# Substitutions in a minibinder against a DUF2283 domain-containing protein

The target was a bacterial DUF2283 domain-containing protein.

Target sequence: MQSTTYTYDETSDTLSISFAPGERATGVELTDHIILRINKAERRAIGMTVLDYSLVAQATEIGPRSFPLIGLMELSAEMRELVIDILRREPVNEIVALSAYTPSMSEQIPIIWLHPLTISA

Starting minibinder: NYIVDDEYYRGNMIIAKVQLYRPREGYMPTLLVRVYYEDGDYDYEVYKVKDDEAIDIINGEEFTVKVLSPTEVEISN

All structures and binding effects described here were inferred by computation, not observed.

## The second and fourth strands and nearby loops

Gln19Val + Leu20Ser + Tyr42His versus the starting binder: predicted binding was far stronger. On the fourth strand, His42 kept the tyrosine's backbone pairing with target Gly27 and also hydrogen-bonded to that backbone through its side chain. On the second strand, position 19 still only grazed target Glu29, and position 20 had no lasting contact. Nearby, binder Arg22 gained a salt bridge to target Asp52, packing against Leu51 and a hydrogen bond to the Asp32 backbone, while binder Tyr21 and Tyr44 left target Leu51 and Glu29, respectively. Recruitment of Arg22 may explain the gain, but no single substitution could be credited. This mutant became the baseline.

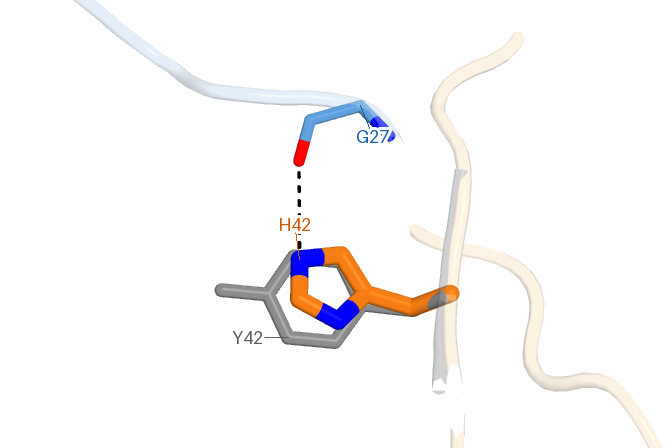
Tyr42His beside target Gly27, with the old side chain in gray, the new one in orange and the target in blue. Dashes in these pictures mark polar contacts in a single prediction; the text goes by what most predictions agree on, which may be fewer bonds.

Met13Lys probably left the binder holding the target about as tightly as the baseline did. Neither side chain at this second-strand position engaged the target, so the added charge had no partner there. Binder Tyr44 picked up a contact with target Val28 without evident benefit, and Met13 was retained.

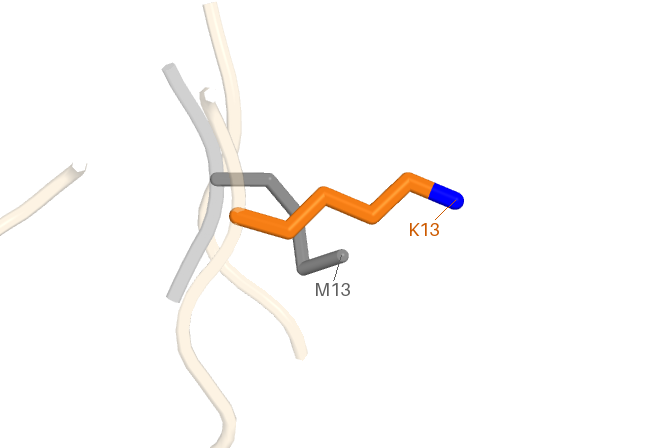
Met13Lys, with no target residue near enough to draw.

The Ala16Phe mutant was predicted to bind less tightly than the baseline and was dropped. Position 16, also on the second strand, made no stable target contact in either form, and binder Tyr44 gained packing against target Val28 and Glu29. The contacts did not explain the loss, although a bulky ring replacing a methyl group might disturb the binder's own fold.

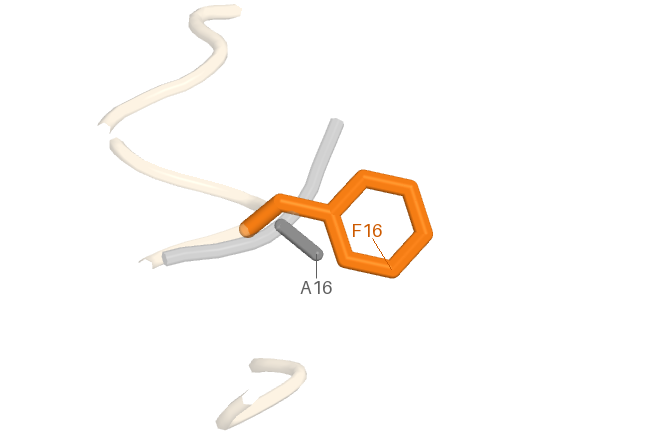
Ala16Phe, with no target residue within drawing distance.

With Val19Asp + Arg22Lys + Met28Leu, the modelled complex weakened greatly. Asp19 placed a negative charge near target Glu29, and Lys22 lost the arginine's hold on target Asp32, Leu51 and Asp52. In the binder's loop, Leu28 preserved the methionine's backbone hydrogen bond and packing with target Thr11. Charge repulsion and the lost arginine contacts were both plausible causes, and none of the substitutions was kept.

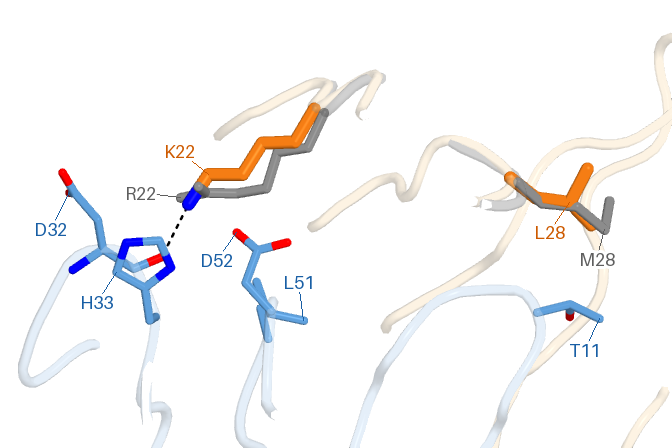
Arg22Lys + Met28Leu with target Thr11, Asp32, His33, Leu51 and Asp52.

Tyr44Lys, set against the baseline, gave weaker predicted binding. The fourth-strand tyrosine had rested against target Gly27 and Ile35. Lysine still touched both, hydrogen-bonded to the Gly27 backbone and formed a salt bridge with target Glu29, as did binder Arg34. The added polar contacts apparently did not compensate for the ring, perhaps because a flat aromatic surface better covers a glycine and an isoleucine. Tyr44 stayed.

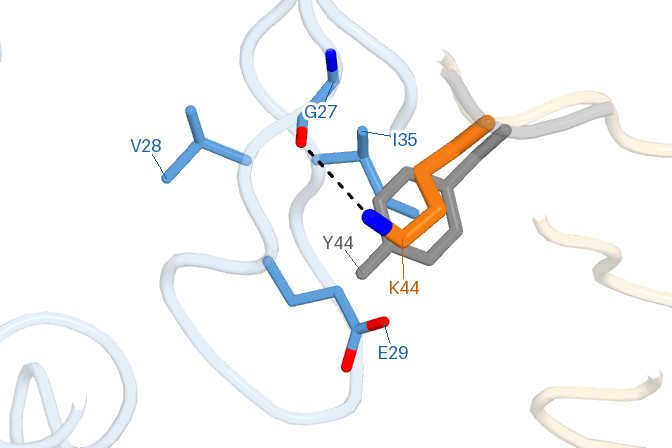
Tyr44Lys with target Gly27, Val28, Glu29 and Ile35.

Arg22Lys + Met28Asp + Asp39Glu was expected to leave the binder far less tightly bound, and was discarded. Lys22 hydrogen-bonded to target His33 and the Asp32 backbone but lost the Leu51 packing and Asp52 salt bridge. Asp28 kept its contacts with target Thr11 and added a hydrogen bond. Glu39 still paired with target Arg24, although binder Asp41 no longer did. Both mutants carrying Lys22 had now fared badly, suggesting a need for arginine's broad guanidinium group, though neither isolated that substitution.

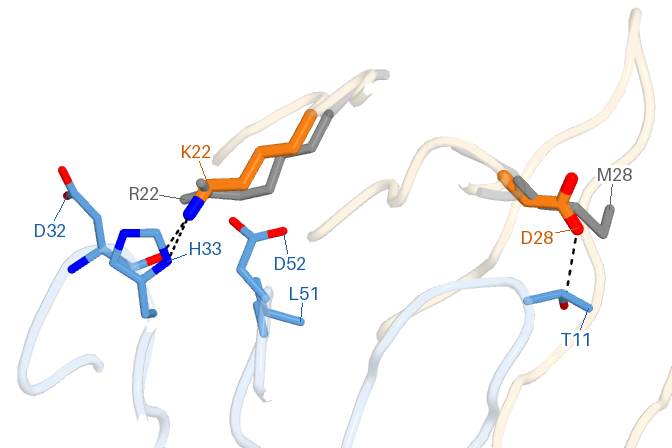
Arg22Lys + Met28Asp with target Thr11, Asp32, His33, Leu51 and Asp52.

The Asn1Gly + Ile14Val + His42Tyr mutant was computed to bind about as tightly as the baseline, which stood. Positions 1 and 14 had no persistent target contact before or after. Tyr42 gave up the histidine's side-chain hydrogen bond but maintained backbone pairing with target Gly27. That extra bond therefore seemed unlikely to account by itself for the first mutant's large gain.

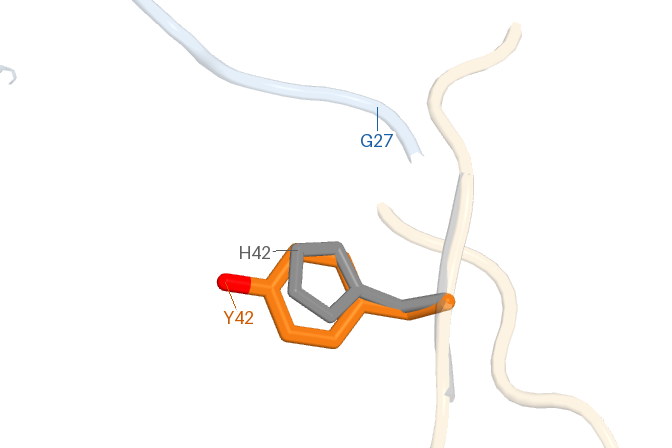
His42Tyr beside target Gly27.

## The binder's loops and the charged contacts

After Ile3Phe, the modelled complex stayed about as stable as before. Neither isoleucine nor the larger phenylalanine engaged the target from this N-terminal loop. Binder Tyr44 again gained contact with target Val28 to no apparent effect, and the substitution was not carried forward.

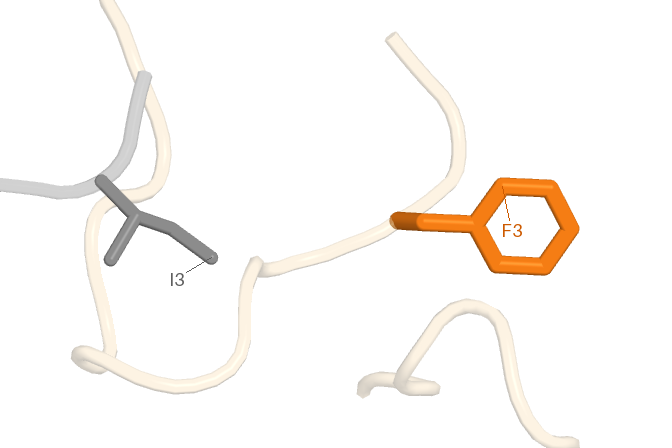
Ile3Phe, with the old binder laid onto the new pose and no target residue near enough to draw.

Arg24His in the binder versus the baseline: predicted binding was weaker. This loop arginine had formed salt bridges with target Asp13 and Asp52, hydrogen-bonded to Ser54 and lain against Asp52 and Leu55. Histidine kept only the Leu55 contact. Being shorter and mostly uncharged, it presumably could not bridge the target's aspartates, and arginine was retained.

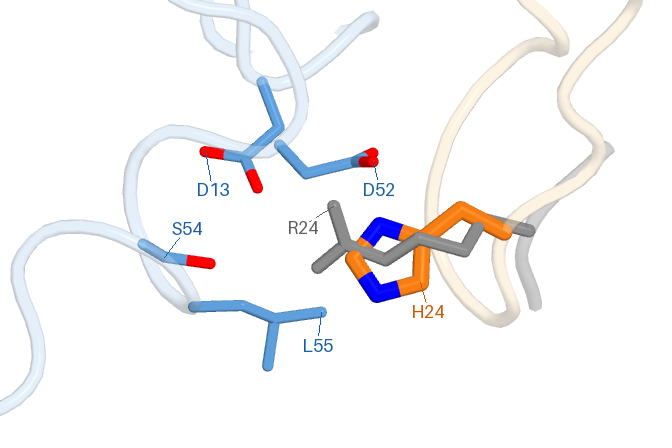
Binder Arg24His with target Asp13, Asp52, Ser54 and Leu55.

Asp39Glu alone left predicted binding about as tight as before and was not adopted. The longer acid preserved this loop position's salt bridge with target Arg24, while binder Asp41 lost its own. This tolerance suggested that the large loss with Arg22Lys + Met28Asp + Asp39Glu arose mainly from position 22, position 28 or both.

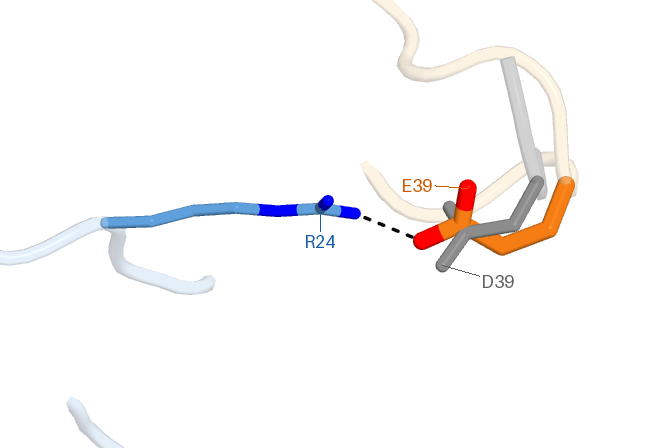
Asp39Glu beside target Arg24.

The Lys48Gln mutant was predicted to bind far less tightly than the baseline. From the fourth strand, Lys48 had formed a salt bridge with target Asp9, hydrogen-bonded to Thr11 and packed against Asp9 and Ser12. Neutral glutamine merely touched Thr11, and new contacts from binder Tyr44 to target Val28 and Glu29 did not compensate. This single substitution pointed to a strong preference for a positive charge beside target Asp9, and Lys48 stayed.

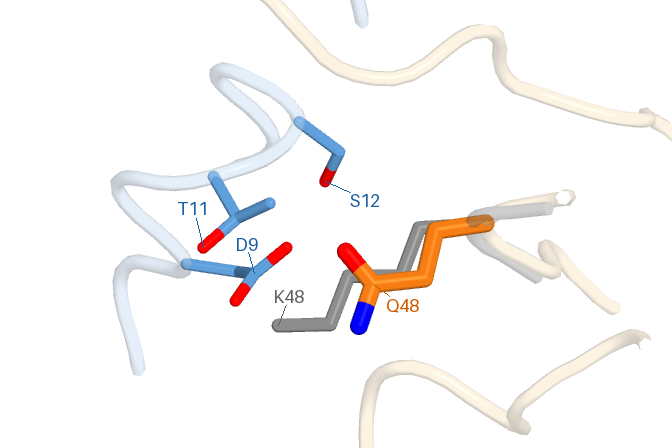
Lys48Gln with target Asp9, Thr11 and Ser12.

With Tyr36Met, the computed complex held together much as before. Although neighboring binder Tyr37 lay against target Arg24, position 36 on the third strand had no regular target partner as either residue. The baseline was unchanged.

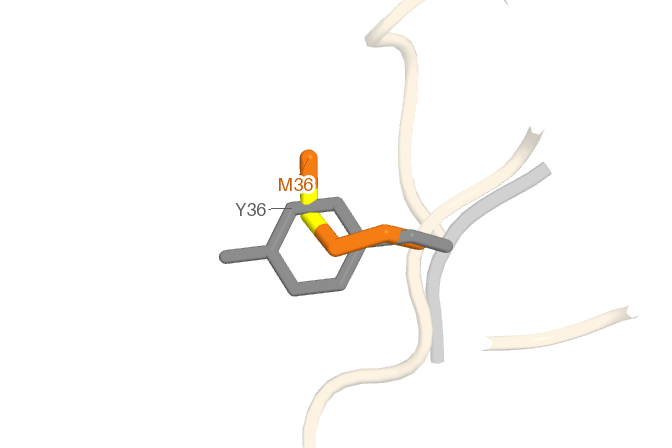
Tyr36Met, with no target residue close enough to show.

Asp39Gly, compared with the baseline, was roughly equivalent in predicted binding and was not kept. Removing the side chain abolished its salt bridge with target Arg24, and binder Asp41 lost its bridge to that residue too. These ion pairs thus seemed to contribute little, possibly because water competes well for such charges. Salt bridges evidently differed widely in value across this interface.

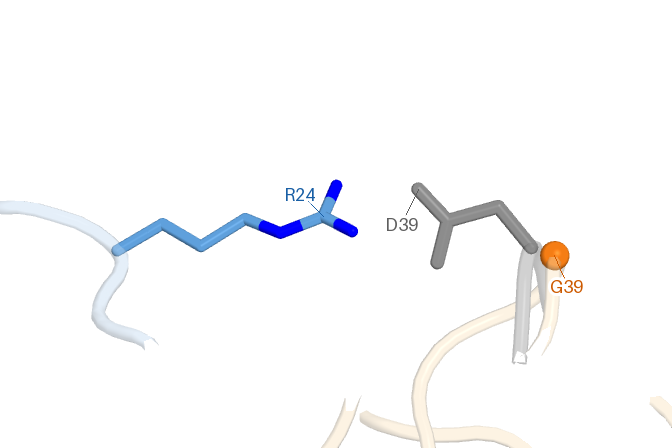
Asp39Gly beside target Arg24.

## The fourth strand and the periphery

Owing to Asp56Leu, the modelled complex strengthened, and this mutant became the baseline. Neither residue at this fifth-strand position made a lasting target contact. Elsewhere, binder Tyr44 regained packing against target Glu29, while binder Ile57 lost contact with target Asp9 and Thr14. These shifts did not explain the gain, since the Glu29 contact had also appeared in weaker mutants. Leucine may suit a strand better, or removing a negative charge may help near an acidic target surface.

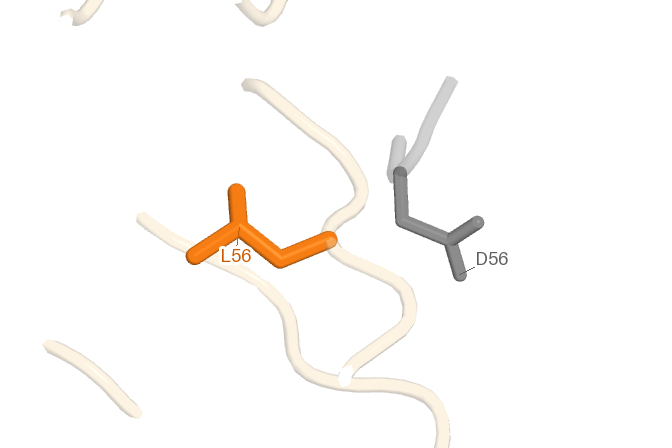
Asp56Leu, with the old binder laid onto the new pose and no target residue within drawing distance.

His42Gln + Asp43Leu + Lys48Arg was expected to leave the binder far less tightly bound than the new baseline. Gln42 preserved the hydrogen bonds to target Gly27. Arg48 kept the salt bridge to target Asp9 and the Thr11 and Ser12 contacts, losing only packing against Asp9. Leu43 touched target Ala25 and Arg37 but forfeited the aspartate's salt bridge to Arg37 and hydrogen bond to the Gly27 backbone. Asp43Leu was therefore the likeliest cause, though it was not tested alone, and the mutant was set aside.

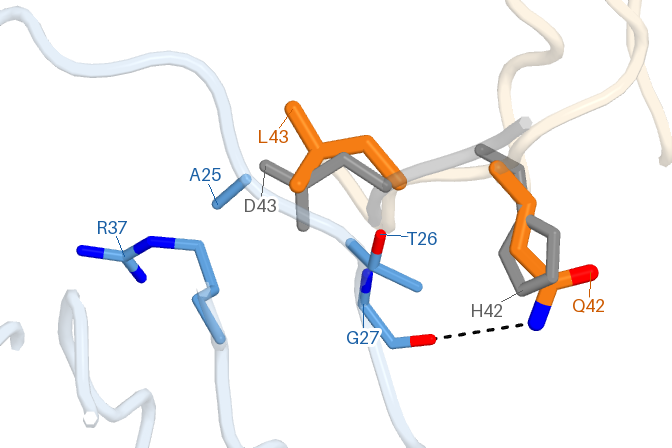
His42Gln + Asp43Leu with target Ala25, Thr26, Gly27 and Arg37.

The Asn12Asp mutant was computed to bind about as tightly as the baseline. This loop position had no sustained target contact as either amide or acid, consistent with its tolerance of the added charge. Asn12 was retained.

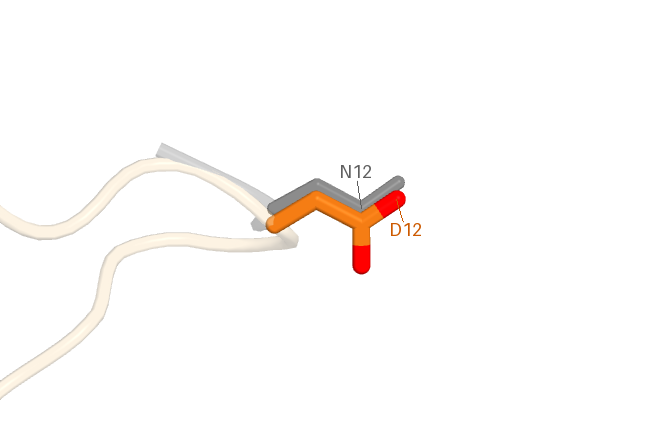
Asn12Asp, with no target residue near enough to draw.

## The interface as a whole

The best design carried Gln19Val + Leu20Ser + Tyr42His + Asp56Leu and was predicted to bind far more tightly than the starting binder, with a confidently modelled interface.

Final sequence: NYIVDDEYYRGNMIIAKVVSYRPREGYMPTLLVRVYYEDGDHDYEVYKVKDDEAILIINGEEFTVKVLSPTEVEISN

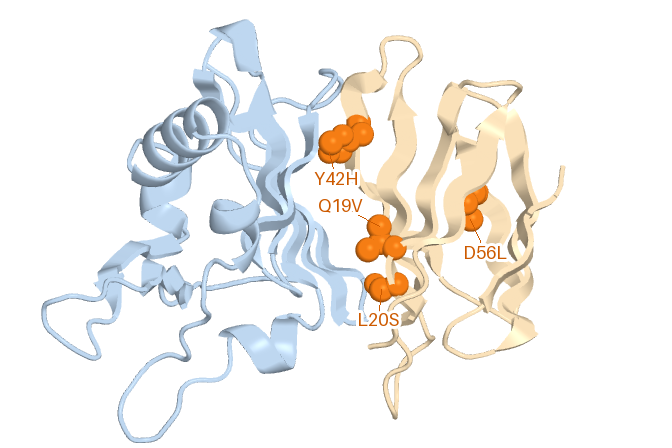
The final complex, with the target in pale blue, the binder in pale orange and side chains that differ from the start as orange spheres.

The predictions favored long, positively charged side chains facing the target's aspartates: binder Lys48 at target Asp9, binder Arg24 at target Asp13 and Asp52, and binder Arg22 at target Asp52 and, in the final model, Asp32. Single substitutions supported the first two, whereas the case for Arg22 rested on combined mutants. Along the fourth strand, the favored arrangement was backbone pairing between position 42 and target Gly27, an aromatic ring at position 44 over target Gly27 and Ile35, and probably an acid at position 43 facing target Arg37.

The models also favored Leu56 and the combination containing Val19 and Ser20, apparently for indirect reasons, and tolerated the changes tried at binder positions 3, 12, 13, 36 and 39. They argued against removing the charge at binder positions 24 or 48, replacing Tyr44 with lysine, placing a bulky ring at position 16 and, less certainly, putting lysine at position 22 or an acid at position 19 beside target Glu29.